Student: This site on a bacterial BolA family transcriptional regulator is mostly helical and mixes lysines and glutamates with nonpolar side chains. How does an antibody Fv satisfy the charges while covering the greasy parts?

The target is MNYVHKIDKLLRECFEPIFLEVIDESELHRGHTGFKEGTQTHFKILISAKIFEKMPRVARERAIHKALGSSIMQDIHALSIKFQ

The starting binder is VH: DVQLQESGPSLVKPSQTLSLTCSVTGDSIIFFQWSWIRKFPGNRLEYMGFVGVSGSTHYNPSLKSRISITRDTSKNQYYLDLNSVTTEDTATYYCANHQLEYWGQGTLVTVSA VL: DIVLTQSPATLSVTPGNSVSLSCRASQSVSDELHWYQQKSHESPRLLIKYASSLESGIPSRFSGSGSGTDFTLSINSVETEDFGMYFCQQSESRPYTFGGGTKLEIK

Modelled complex:
């Protein structure tokens, strides 16, 4: 499963971002808690979208989690979100 | 728990607009993307379209310009309008989140003279 | 539009036996293939996301496999509550589409 592609696709469908970059950071966490060789476990999202201007940070993060859905959220170990 | 409930007329005449409401409880609709799906007699399912968090819409081309999906965040509701219906639009209509994890119970709409 | 062809249309099984349901896509959908169960007078229930990811609360006797164009839903030791319709659905390309369904019935 290509989580970078799935996350990118879902976030574009749901938020029409001005800027979006999805980064698989799993190798940066080699040797840390939650790392599993050959798996996609740690992700970083860089995103800006017009709708986020009306939302506090907690609401933005919640909306992103709902857009990804339960299947993706239960499979990944860490998600870092940076709003541009 | 998120719950969805469809409401609207069970009988619509040809050429009229079919209008349905999905009422959402258990969470605010601003956090989800919302879809309409219909099931025709004979068990054929059709994904009709969705409205995203930004308010943008994506519609099945088979419905062309007949479909409109809107929402009212103050009422925690979203809506389906299907214009110029024919008997071929007779189906059970479901509301669901975009991920199709949560579904309403469905409402049968019959289009008949 | 991507056409999903499910086979067989009807599958008769004695409870306790295992079955496999097929879904074939007209073009690659990668792993963007999902499985639903629908019993009479109920709404569809999500079983499997992304070809093989079992949804929370779904019994482990259900499993999914495949990628690209050929997908399988397997039910080990069918139970009486498993009878009903099964649909596959793809989310690779818009419009999203469903298969025609397989009816699982008691033999």

Tutor: We can compare substitutions against a template, the best design so far. Every complex here is a model, and every outcome is predicted from it rather than measured. Numbering is sequential along each chain, and residues marked VH or VL are the binder's.

Student: Round one is VL S53D+S91L. VL S53 grazes target M1, S71 and D75, and VL S91 hydrogen-bonds to K9 through its backbone.

Tutor: It ranks worse, so the template stays. Leucine keeps the backbone bond, but the aspartate sits near target D75, and hydrogen bonds to S70 are lost. Repulsion is plausible, though neither substitution is isolated.

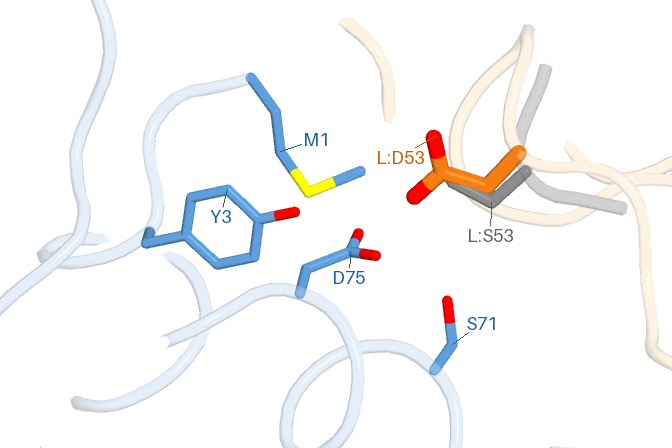
VL S53D near target M1, Y3, S71 and D75, with the old side chain gray, the new one orange and target residues blue. Here and below, any dashes link polar atoms that lie close in one sampled model; the description keeps to bonds found in a majority of the models.

Student: What about VL E55Q? The glutamate hydrogen-bonds to target S70.

Tutor: Predicted affinity is about unchanged, and the template stands. Glutamine only brushes target S70 and S71, so that bond seems to add little.

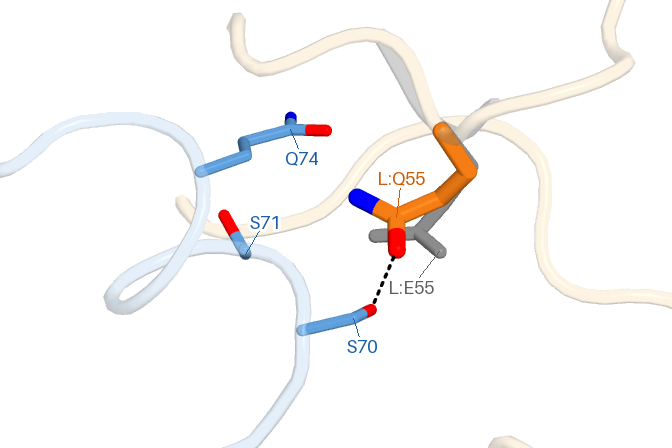
VL E55Q beside target S70, S71 and Q74.

Student: Next is VH F32Y+S54D. VH F32 rests against target K66, and VH S54 hydrogen-bonds to E16.

Tutor: This ranks better and becomes the template. Tyrosine keeps the packing and adds a hydrogen bond to target K66, while the aspartate gives up E16 and joins VH V53 against I51. A hydroxyl suits lysine's charged tip, but either substitution could supply the gain.

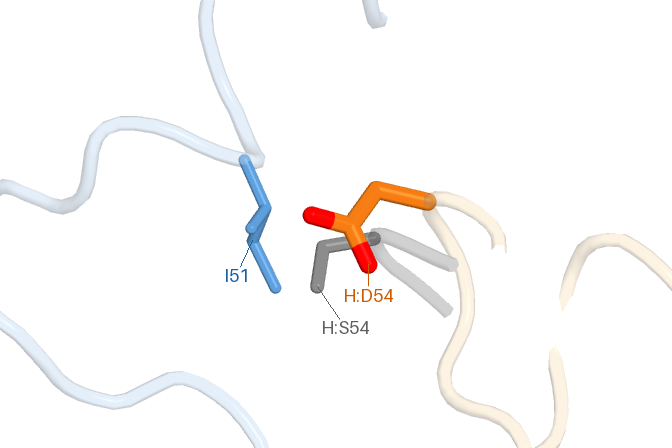
VH S54D near target I51, with the old binder laid onto the new pose.

Student: And VH Q33T+D54L? VH Q33 lies against target C14, and VH D54 against I51.

Tutor: Predicted affinity decreases, so neither is kept. Leucine still meets target I51, while threonine hardly reaches C14. That weakened contact may matter, but the pair leaves the cause open.

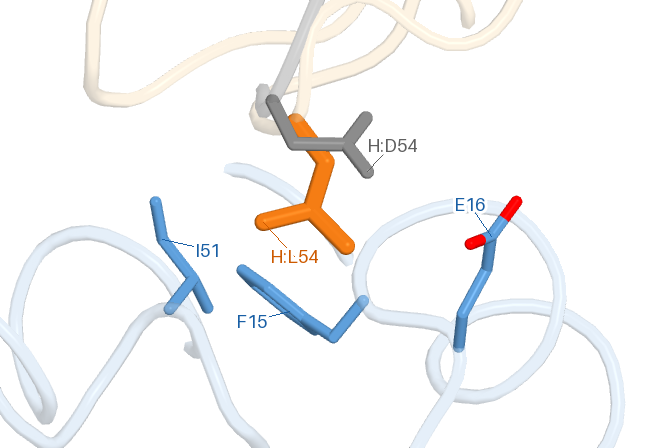
VH D54L with target F15, E16 and I51, the old binder overlaid on the new pose.

Student: Now VH F31S+VL R94E. The phenylalanine covers target A59 and R62, and the arginine hydrogen-bonds to the backbone of E13.

Tutor: It ranks far worse and is dropped. The complex is too uncertain to read contacts from. Chemistry suggests that serine leaves the helix uncovered and that glutamate could repel target E13.

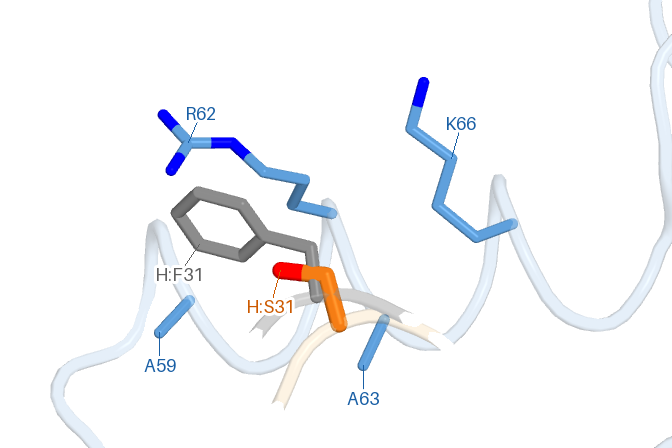
VH F31S facing target A59, R62, A63 and K66.

Student: What happens with VH Y32K+VL E92A? The tyrosine leans on and hydrogen-bonds to target K66, and the glutamate's backbone bonds to K9.

Tutor: Predicted affinity decreases sharply, again without a reliable binding geometry, and the template stays. One lysine might repel another at target K66, and alanine removes a negative charge near K9. Both explanations are conjecture.

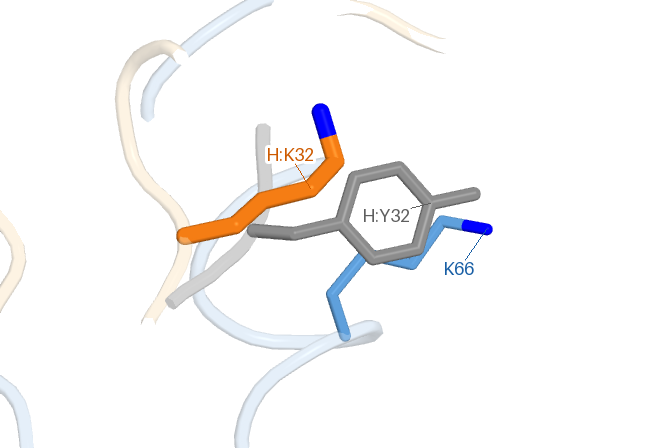
VH Y32K next to target K66.

Student: Then comes VH G52N+Q99L. The glycine has no consistent contact, while the glutamine hydrogen-bonds to the backbone of target A67 and rests on G69.

Tutor: The pair ranks better, and both carry forward. Asparagine bonds to the backbone of target C14 and meets I51. Leucine loses glutamine's bond and only skims L10 and K66 through G69. Asparagine's new contacts look the likelier benefit, though leucine may suit its largely nonpolar surroundings.

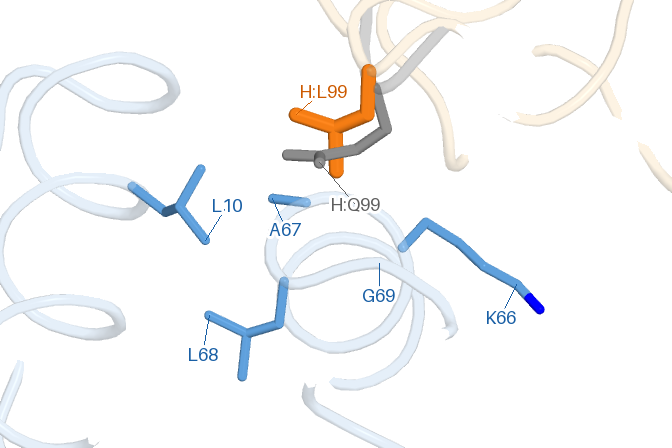
VH Q99L among target L10, K66, A67, L68 and G69.

Student: How about VL S53Y+S56Y? VL S53 lightly touches target M1 and S71, and VL S56 grazes Q74.

Tutor: The ranking is about level, so the template stands. VL Y53 lies against target M1 and bonds to its backbone, while VL Y56 remains marginal. Lost contacts with I72 and K9 may offset any gain.

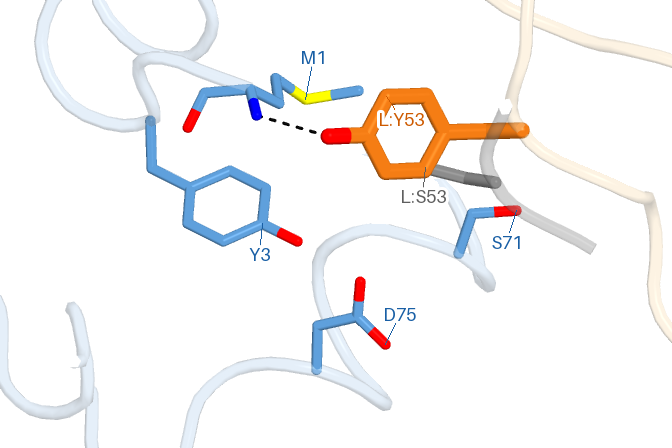
VL S53Y with target M1, Y3, S71 and D75.

Student: And VL E55Y+R94Y? In this template the glutamate only brushes target S70 and S71, and the arginine bonds to the backbone of E13.

Tutor: Predicted affinity holds about steady, and neither is adopted. VL Y55 hydrogen-bonds to target S70, while VL Y94 scarcely reaches E13. The changes may cancel, or both may matter little.

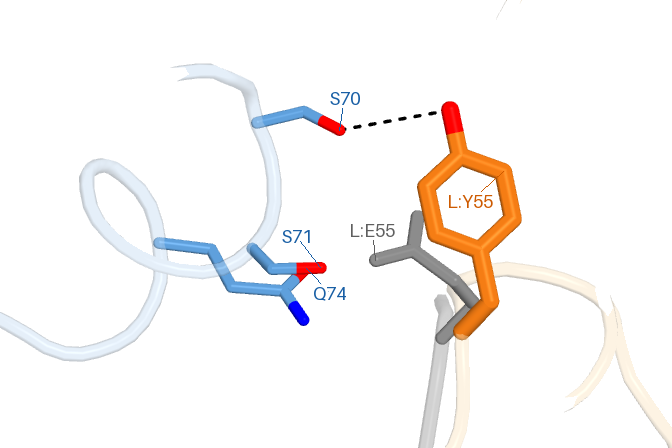
VL E55Y alongside target S70, S71 and Q74.

Student: What does VH F31K do alone? The ring sits against target A59 and R62.

Tutor: It ranks far worse and is discarded. Lysine puts a positive charge near target R62. Since the earlier serine design also fell steeply, losing the ring's nonpolar cover is probably costly in itself, with repulsion adding to it here.

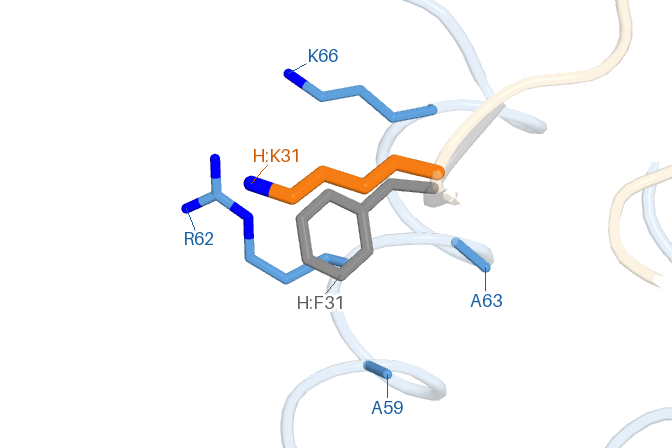
VH F31K opposite target A59, R62, A63 and K66.

Student: Next, VH Q33A+VL Y96D. The glutamine contacts target C14, and the tyrosine hydrogen-bonds to E13.

Tutor: It ranks about the same, leaving the template in place. Neither new residue holds a lasting contact, but VH N52 now rests on target C14 and bonds to the backbone of E13, perhaps compensating. Lost contact at VH 33 is therefore an incomplete explanation for the threonine round.

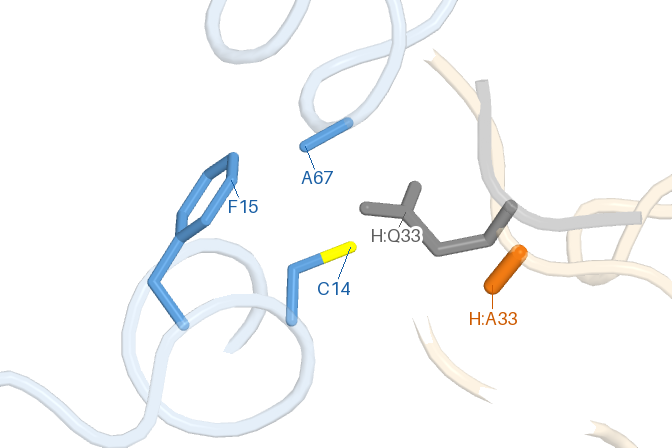
VH Q33A near target C14, F15 and A67.

Student: What about VH Y32L+V53E? The tyrosine lies along target K66, and the valine against I51 and M55.

Tutor: Predicted affinity decreases steeply, so the template stays. Leucine reaches target C14, F15, K66 and A67, but glutamate only grazes I51, and VH N52 loses its bond to C14. I suspect the cost of putting a charge where valine met nonpolar side chains.

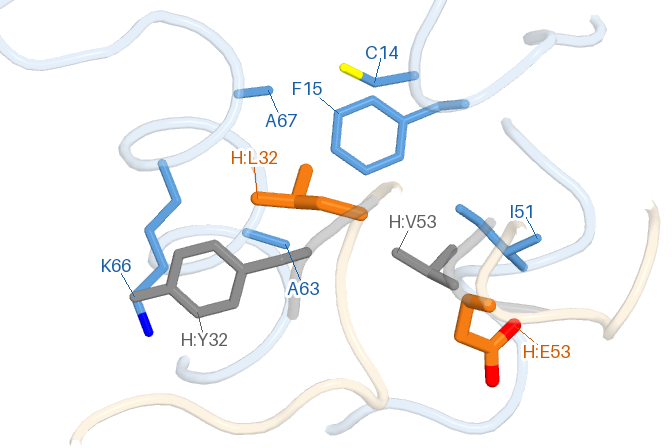
VH Y32L+V53E amid target C14, F15, I51, A63, K66 and A67, with the old binder superimposed on the new pose.

Student: Now VL S53Y+R94H. The serine skims target M1 and S71, and the arginine bonds to the backbone of E13.

Tutor: There is little change in rank and none in template. Tyrosine again covers target M1 and bonds to its backbone, while histidine finds no stable partner. The arginine seems replaceable, although that does not establish that glutamate is tolerated there.

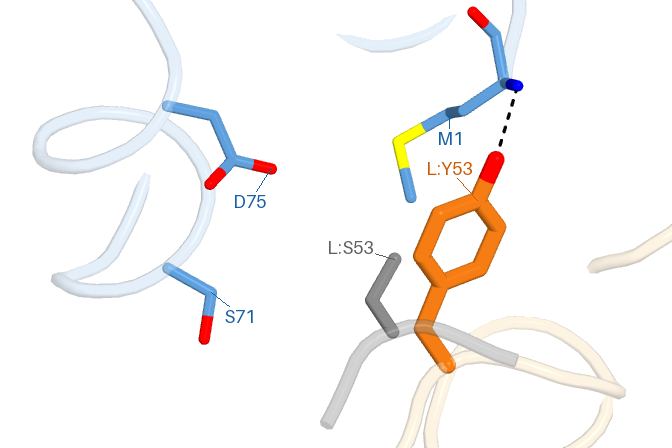
VL S53Y beside target M1, S71 and D75.

Student: And VH Y32L+D54L? The tyrosine rests on target K66, and the aspartate on I51.

Tutor: Predicted affinity is roughly unchanged, and the template remains. VH L32 keeps the contact with target K66, and VH L54 spreads across F15, E16 and I51. This points toward VH V53E as the main liability in the earlier pair, though a gain from one leucine could hide a loss from the other.

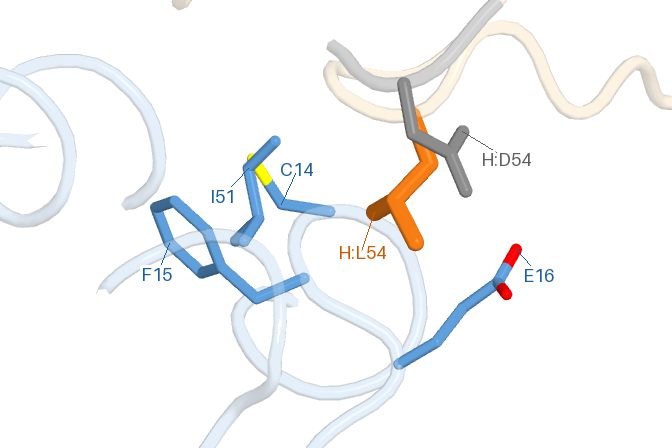
VH D54L with target C14, F15, E16 and I51, the old binder placed on the new pose.

Student: What of VH D27Q? In the template, the aspartate just brushes target K66.

Tutor: It ranks worse and is not kept. Glutamine makes the same faint contact, so contacts don't explain the drop. The negative charge may help near target K66 and R62, the latter being its salt-bridge partner in the starting model.

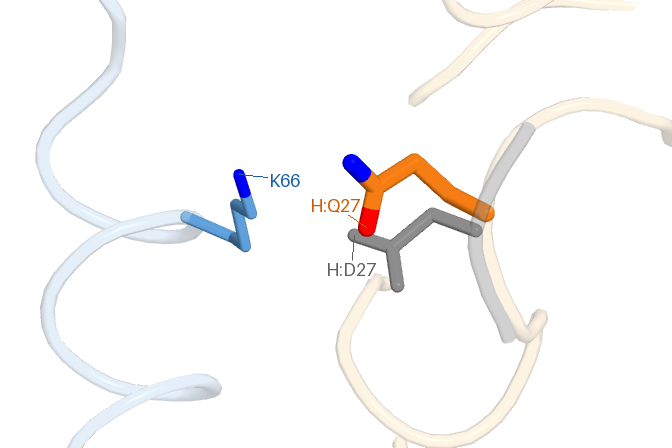
VH D27Q close to target K66.

Student: And VH D54V, where the aspartate lies against target I51?

Tutor: Predicted affinity increases, and this becomes the template. Valine sits against target F15, E16 and I51, while VH N52 shifts its hydrogen bond to the backbone of E13. Valine probably gains by covering nonpolar surface and removing a negative charge near E16. Leucine can reach the same residues without its designs improving, so either compact shape matters or its partner substitutions masked a benefit.

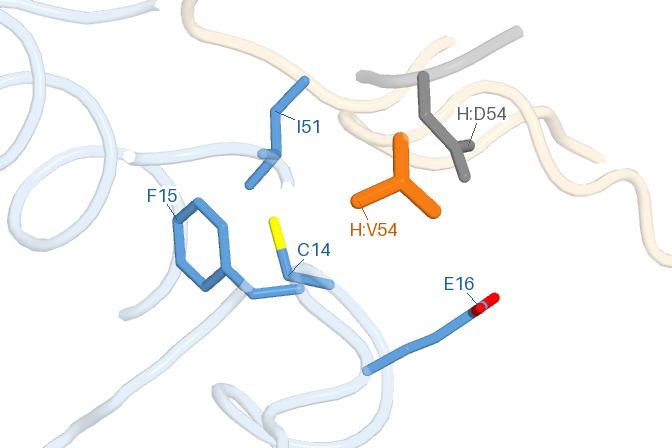
VH D54V against target C14, F15, E16 and I51, with the old binder aligned to the new pose.

Student: Which design comes out best overall?

Tutor: That one, carrying VH F32Y+G52N+S54V+Q99L relative to the start. It ranks far better than the starting design, and its interface is modelled with confidence.

Its sequence is VH: DVQLQESGPSLVKPSQTLSLTCSVTGDSIIFYQWSWIRKFPGNRLEYMGFVNVVGSTHYNPSLKSRISITRDTSKNQYYLDLNSVTTEDTATYYCANHLLEYWGQGTLVTVSA VL: DIVLTQSPATLSVTPGNSVSLSCRASQSVSDELHWYQQKSHESPRLLIKYASSLESGIPSRFSGSGSGTDFTLSINSVETEDFGMYFCQQSESRPYTFGGGTKLEIK

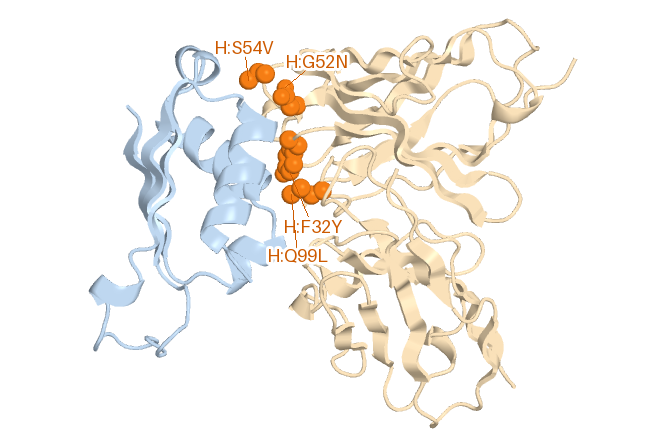
The whole final complex, with the target pale blue, the binder pale orange and side chains that differ from the start as orange spheres.

Student: So what does this target want from a binder?

Tutor: The predictions favor nonpolar cover in two places. VH F31 lays its ring over target M55, A59, R62 and A63, and the valines at VH 53 and 54 cover C14, F15 and I51 between them. Beside these, VH N52 offers a small amide that hydrogen-bonds to the backbone of target E13 and to E16. Tyrosine at VH 32 suits K66, and VH 99 accepts leucine, though each arrived with a partner substitution.

The target's positive residues are best met with acids: VH D27 pairs with R62, and VL D31, E32 and E92 with K6 and K9, although the VL acids were never changed alone. VL 55, 56, 94 and 96 look more tolerant, and added aromatic bulk on VL brings no clear predicted gain.

Avoid losing the ring at VH 31 or the charge at VH 27. With less certainty, avoid lysine facing target K66, glutamate at VH 53 and an acid beside target D75.